The target was a PaaI family thioesterase from Algiphilus.

Target sequence: MTDNPYQTMAQRFLEAIPHNQALGIALVDLQRGRARCRLPGKPALQGDPERGLYFPSVLLTLADAASGVAFVSALNEMVSVATLDLRIDYLRPVSVAEALVVDAHCYRCSGDVGFVQCDIHAEDAGAHAARVTASFMRRATRPGAAR

Starting binder sequence: PSAEEARRDVERLLALLRELRALWRRGGGRLDDREIEEPLRKARAIARRNAGNDFIRAMAQIIVLFSAEGIMTERVFDEIEGFLEKPLA

Folding the sequences together gives this model.
């Protein structure tokens, strides 16, 4: 694969957020308006040690990260964005023994606002863990405006 | 913008990146908002005049974004530099 500067720098932006870095969220694929991220499973991410299931908040964080990247890629600009709203429907619990795959699609950009649909699946079993809808706003990147 | 003008803007971005890196290193791995105001203004102007060149616009915007958000690292500087140098080789 030819090195893609846009995908490389999007990954670095994700990593710059300490929570995303600590989770190990990886950008697997990036197309105009679409992002696929992967989260490797690990015991530290479980909400119930006896059942070994992901904390729901892990899915929320993964969805937010992937959805934001999808919106930035739909803008075809490297700008900061902010989550306006995010709604997650938890469909099935997933064991932390499985990696999670999230597919995000920005299906509408209207001015500074984008609307993203996102789905999370268990990588091997394919279980549909969550369905997400979200909206984002682009932020100004001028000095002082982002504060 | 002609191919020659575009190449000169890539060279300008590389120079701006190196200026920002020097400031960043002198600041102990940080950029001061006041010190980067002028370099970022120049980078934004390059992005605007290259609206039709996805590569140059993206590189300029990346420089602005990472500098303004305070998320530059040695690795990020190296990667941006490498991307900018490729079309100049």
């Amino acid at each position: 694969m030819t090195d893609n500067p846009y995908q490389t720098m999007a990954q670095r932006f994700l990593e710059a957020i300490p929570h995303n870095q600590a989770l190990g969220i990886a950008l697997v694929d990036l197309q105009r308006g679409r992002a696929r991220c992967r989260l490797p499973g690990k015991p530290a991410l479980q909400g119930d040690p006896e059942r070994g299931l992901y904390f729901p908040s892990v899915l929320l964080t993964l969805a937010d990260a992937a959805s934001g990247v999808a919106f930035v890629s739909a803008l075809n600009e490297m700008v900061s964005v902010a989550t306006l709203d995010l709604r997650i429907d938890y469909l099935r619990p997933v064991s932390v023994a499985e990696a999670l795959v999230v597919d995000a699609h920005c299906y509408r950009c209207s001015g500074d606002v984008g609307f993203v649909q996102c789905d999370i699946h268990a990588e091997d079993a394919g279980a549909h863990a969550a369905r997400v809808t979200a909206s984002f706003m682009r932020r100004a990147t001028r000095p002082g405006a982002a504060r | 913008p002609s191919a020659e003008e575009a190449r000169r803007d890539v060279e300008r971005l590389l120079a701006l990146l190196r200026e920002l890196r020097a400031l960043w290193r002198r600041g102990g791995g940080r950029l001061d908002d006041r010190e980067i105001e002028e370099p970022l203004r120049k980078a934004r102007a390059i992005a605007r005049r290259n609206a039709g060149n996805d590569f140059i616009r993206a590189m300029a915007q990346i420089i602005v974004l990472f500098s303004a958000e305070g998320i530059m690292t040695e690795r990020v500087f190296d990667e941006i530099e490498g991307f900018l140098e490729k079309p100049l080789a």

All structures and outcomes here come from computational prediction, and real binding may differ.

## Design 1: L65D

L65D, in the binder's third helix, was predicted to destabilize the complex severely. Leucine had rested against the target's F13, V79 and S80, and with aspartate the binder could no longer be placed reliably. A charged carboxylate was probably costly to bury against this largely nonpolar patch.

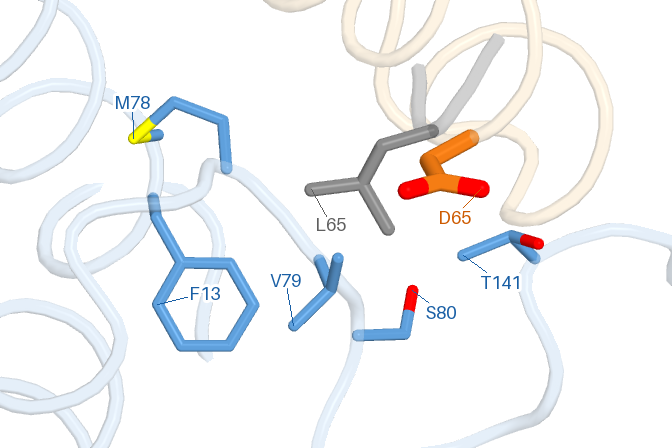
L65D near target F13, V79 and S80, with the old side chain in gray, the new one in orange and target residues in blue. These views use one predicted model apiece and draw its polar contacts as dashes; the text follows the consensus of the predictions, so the two can differ.

## Design 2: E4A/I80L

The pair E4A/I80L was predicted to be harmless but no improvement, so the starting design remained the incumbent. Position 4, in the first helix, lay off the interface with either residue. In the fourth helix, leucine met the target's M9 as isoleucine had, suggesting that either aliphatic shape would serve.

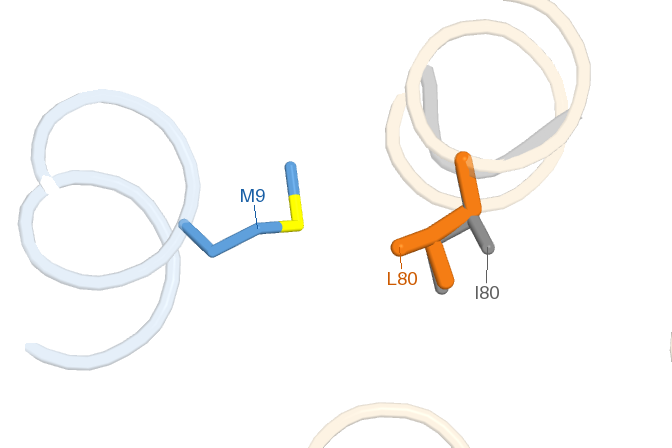
I80L beside target M9.

## Design 3: E4A/R44E

Together, E4A/R44E were predicted to stabilize the complex, and this design became the incumbent. A4 again had no lasting contact with the target. In the second helix, R44 had lain against the target's R142, whereas glutamate formed a salt bridge with it. The binder's D54 also gained a hydrogen bond to target N76. Pairing opposite charges may have helped, although neither substitution was tested alone here.

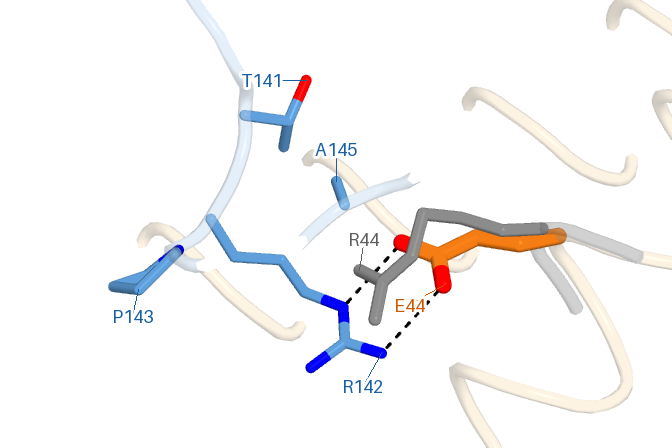
R44E near target T141, R142 and P143.

## Design 4: L65M

The prediction for L65M was that it would be harmful. Methionine reached the target's M78 and kept V79, but gave up leucine's contacts with F13, S80 and T141. Being hydrophobic was apparently not enough, and the branched leucine seemed to fit this patch better than a flexible, linear chain.

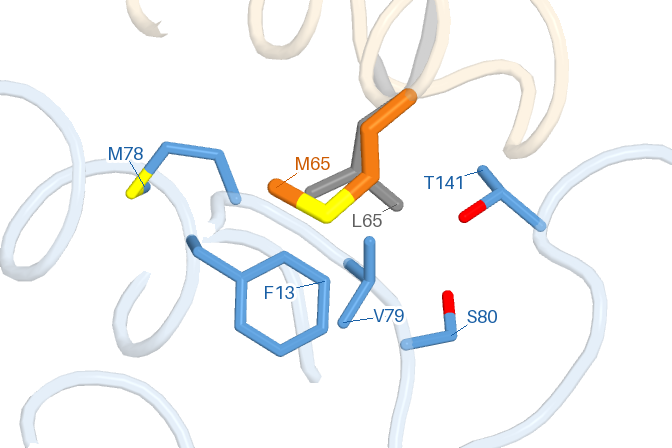
L65M among target F13, M78, V79, S80 and T141.

## Design 5: E37N/R48K

E37N/R48K, both in the second helix, were predicted to leave stability about unchanged and were not kept. Asparagine replaced the salt bridge from E37 to the target's R142 with a hydrogen bond, while position 48 stayed clear of the target. A neutral polar partner at position 37 appeared sufficient.

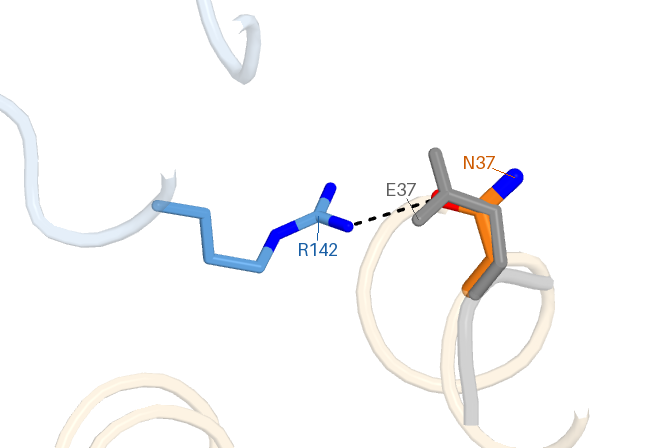
E37N beside target R142.

## Design 6: L65Y

L65Y was predicted to be very harmful. Tyrosine still touched the target's F13, V79 and S80, trading T141 for M78, but its neighbors suffered. The binder's Q61 lost its hydrogen bond to target E77 and its packing against M78, and the binder's I71 came away from F13. The ring was probably too bulky for a site that suited leucine.

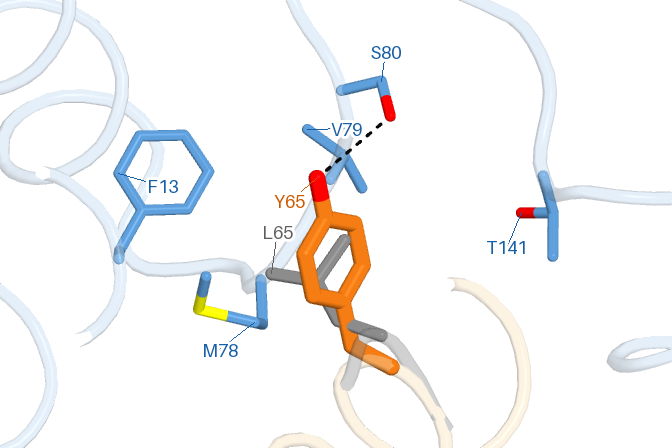
L65Y among target F13, M78, V79 and S80.

## Design 7: Q61H

Q61H, in the third helix, was predicted to destabilize the complex. Glutamine had lain along the target's E77 and M78, hydrogen bonding to E77 and to the M78 backbone. Histidine merely touched E77, and the salt bridge from binder E44 to target R142 also disappeared. A rigid ring probably could not reproduce the reach and geometry of the amide.

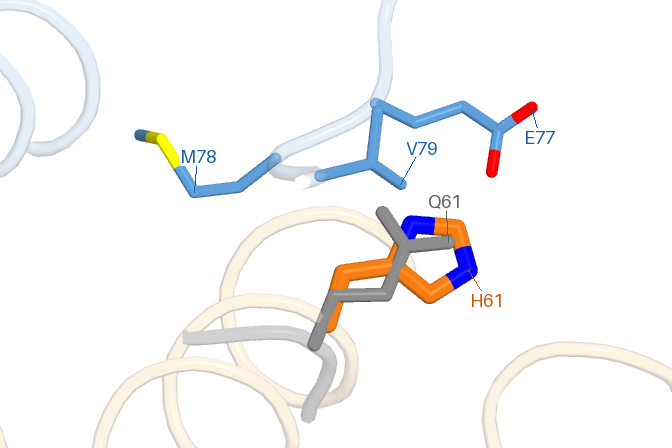
Q61H near target E77, M78 and V79.

## Design 8: E44L

With E44L, the complex was predicted to be less stable. Leucine leaned against the target's R142 and P143 but could not form glutamate's salt bridge, and the bond from binder D54 to target N76 was lost. A purely nonpolar side chain seemed a poor neighbor for this arginine-bearing loop.

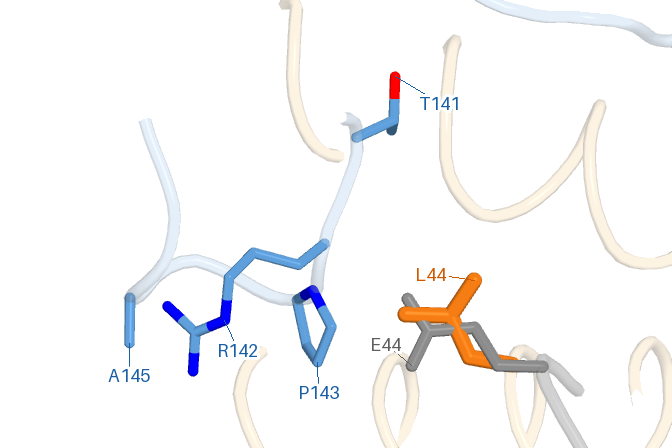
E44L near target R142 and P143.

## Design 9: E69F

E69F, in the third helix, was predicted to be strongly destabilizing. Glutamate had only grazed the target's F13, S80 and T141, whereas phenylalanine settled against F13 and S80. The closer contact did not explain the result, though the site may need a polar group or lack room for a ring.

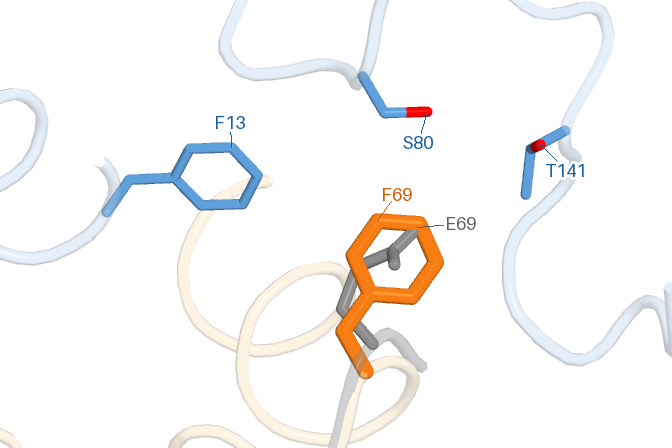
E69F near target F13, S80 and T141.

## Design 10: F66M

A large loss of stability was predicted for F66M. From the third helix, phenylalanine had covered M9, R12 and F13 on a target helix. Methionine lost M9 and only brushed the other residues, suggesting that this surface needed the broad face of the ring.

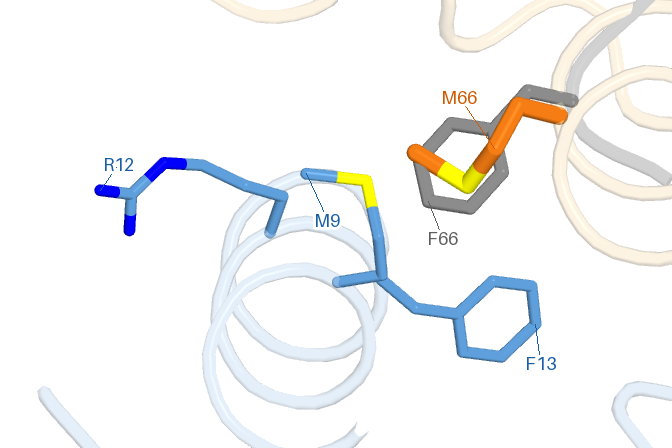
F66M opposite target M9, R12 and F13.

## Design 11: R48Q/Q61W

The combination R48Q/Q61W was predicted to do considerable harm. Position 48 remained off the interface. Tryptophan preserved both contact and hydrogen bonding with the target's E77, but lost glutamine's hold on M78, including the backbone bond. Histidine had also lost M78, making position 61 the likelier cause, although R48Q could not be excluded.

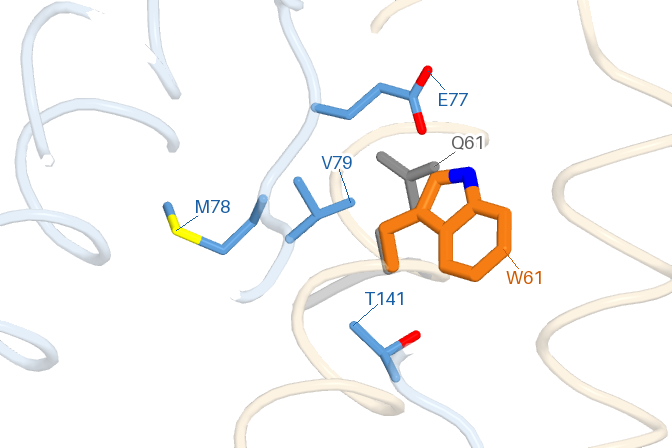
Q61W near target E77, M78 and V79.

## Design 12: A58H

A58H, in the third helix, was predicted to be helpful and joined E4A/R44E in the new incumbent. Alanine had touched only the target's Y6. Histidine kept that contact, extended to N76 and E77, and hydrogen bonded to both the side chain and backbone of N76. Nearby, binder R57 gained a salt bridge to target E77, and binder L65 met M78. The imidazole appeared to fill spare room while satisfying the loop's polar groups.

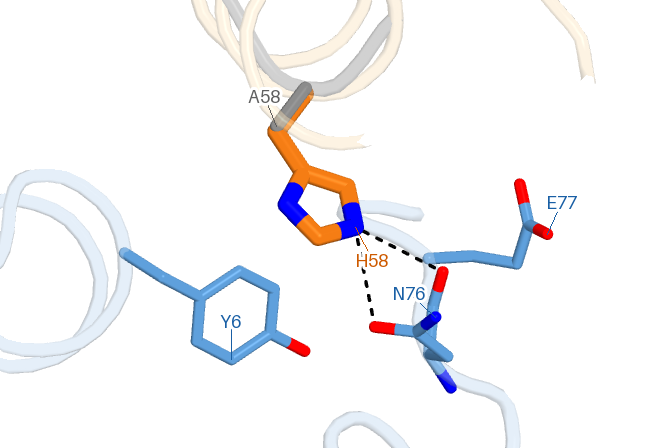
A58H among target Y6, N76 and E77.

## Design 13: D54P/H58Q

D54P/H58Q, both in the third helix, were predicted to destabilize the complex. Proline removed the hydrogen bond from D54 to the target's N76. Glutamine kept histidine's hydrogen bonds and its contact with Y6, but no longer nestled against N76 and E77, and binder R57 lost its salt bridge. Either substitution could have been responsible, and proline may also have disturbed the helix.

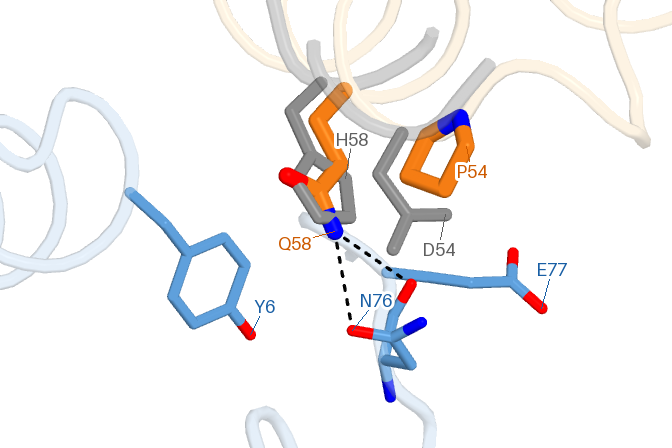
D54P and H58Q near target Y6, N76 and E77.

## Design 14: F55I/H58I

Changing the same helix with F55I/H58I was predicted to be harmful. I55 lost phenylalanine's contact with the target's P5. I58 retained Y6 but left N76 and E77, having no side-chain group able to hydrogen bond. New contacts from binder D33, I36 and L40 to target P143 apparently did not compensate, and the two substitutions' effects could not be separated.

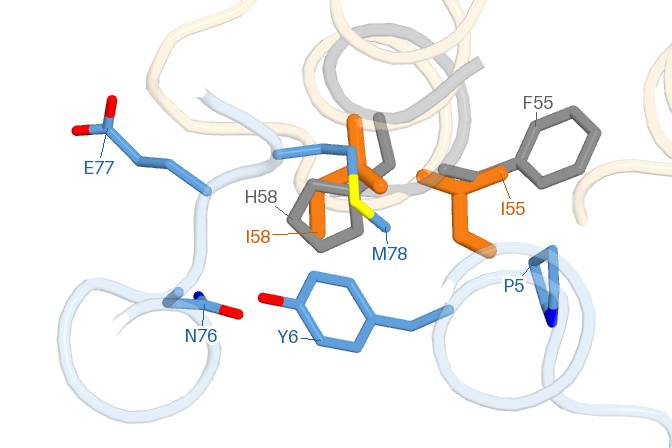
F55I and H58I near target P5, Y6, N76 and E77.

## Design 15: F83L

F83L, in the fourth helix, was predicted to destabilize the complex markedly. Phenylalanine had spanned the target's P5, T8 and M9, while leucine reached only P5 and M9. The smaller side chain probably covered too little of this helical surface.

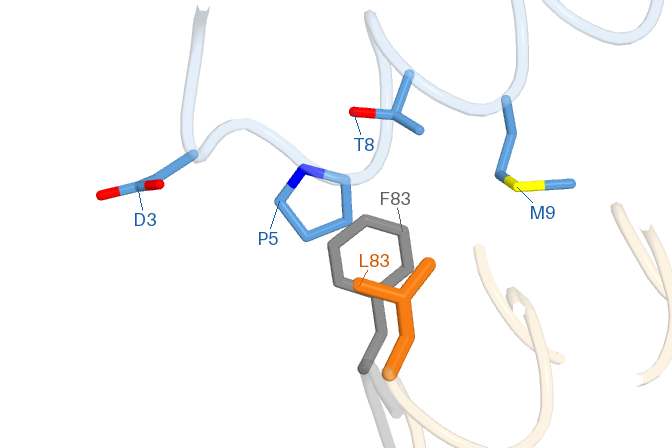
F83L opposite target P5, T8 and M9.

## Design 16: R30F

The loop substitution R30F was predicted to be highly damaging. Neither residue made lasting contact with the target, yet binder D54 lost its bond to target N76, and binder R57 and H58 disengaged from target E77. The effect was presumably indirect, perhaps through the binder's fold, but the contacts did not reveal how.

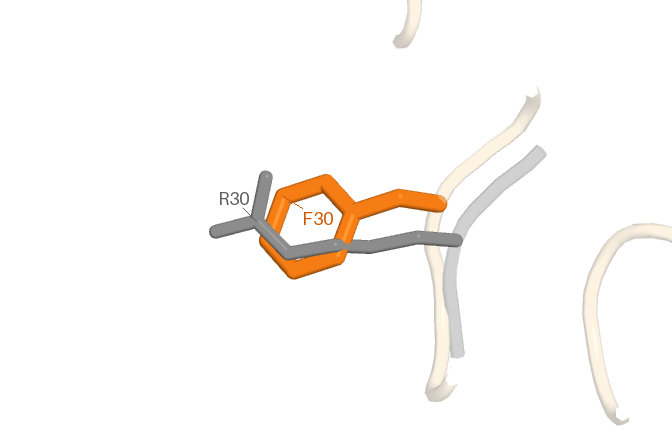
R30F, with no target residue close enough to be drawn.

## Design 17: E44R

Restoring arginine with E44R was predicted to be harmless, with no gain, and the incumbent kept glutamate. The salt bridge to the target's R142 gave way to glancing contacts with T141 and R142. That bridge therefore seemed dispensable once H58 was present, which tempered the charge explanation for design 3. With leucine harmful, position 44 may simply have preferred a long polar side chain.

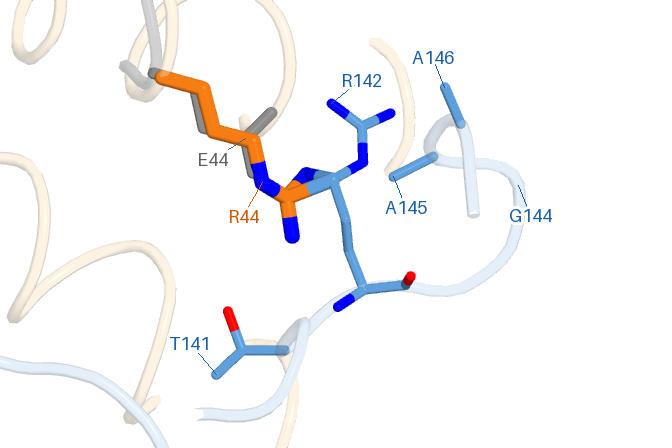
E44R near target T141 and R142.

## Design 18: F66I

F66I was predicted to destabilize the complex greatly. Isoleucine held none of phenylalanine's contacts with the target's M9, R12 and F13, the binder shifted position, and its Q61 no longer lay against target E77. As with methionine, an aliphatic chain seemed unable to replace the aromatic ring.

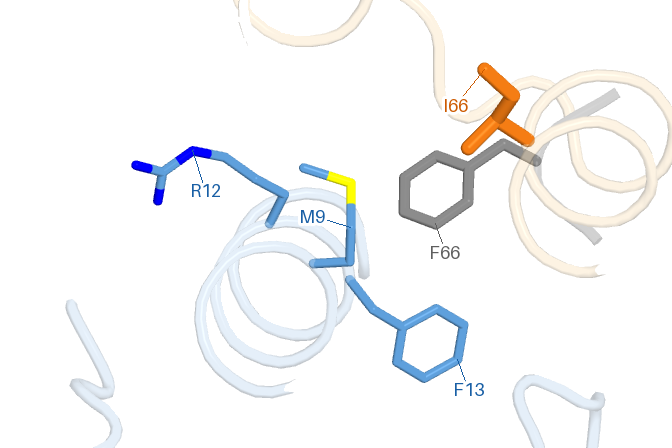
F66I opposite target M9, R12 and F13.

## What the target favored

The best design carried E4A/R44E/A58H and was predicted to form a far more stable complex than the starting binder, with a confidently modelled interface.

Final binder sequence: PSAAEARRDVERLLALLRELRALWRRGGGRLDDREIEEPLRKAEAIARRNAGNDFIRHMAQIIVLFSAEGIMTERVFDEIEGFLEKPLA

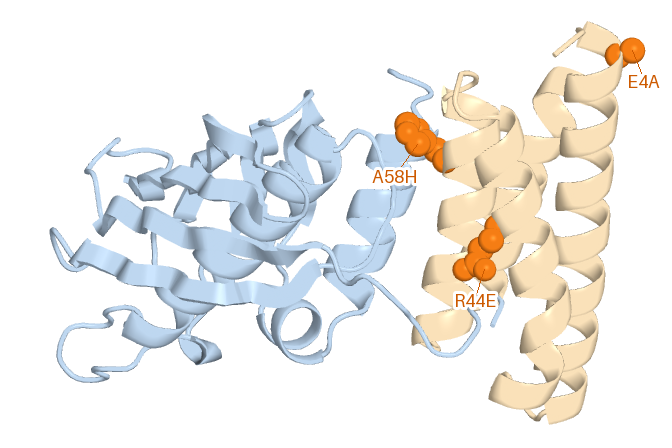
The final complex, with the target in pale blue, the binder in pale orange and side chains that differ from the start as orange spheres.

The predictions favored hydrophobic side chains of the right shape against the target's P5, T8, M9 and F13. Binder positions 66 and 83 did best with phenylalanine, and position 65, between target F13 and M78, with leucine. Position 80 appeared to accept either isoleucine or leucine. The binder's I62 and I71 extended this surface, and its E79 paired with target R12, but these were never varied.

Along the target loop from N76 to M78, the predictions favored well-placed hydrogen bonding groups. Histidine at binder position 58 engaged N76 and gave the only improvement traceable to a single substitution, while glutamine at 61 held E77 and the M78 backbone. The binder's D54 and R57 added polar contacts alongside. Near target R142, they favored a polar residue at binder position 44 without clearly requiring a negative charge.

The changes to avoid, by these predictions, were aliphatic replacements at binder positions 66 and 83, a charged, linear or aromatic side chain at 65, rings at 61, leucine at 44, and phenylalanine at 69 or even at the non-contacting position 30.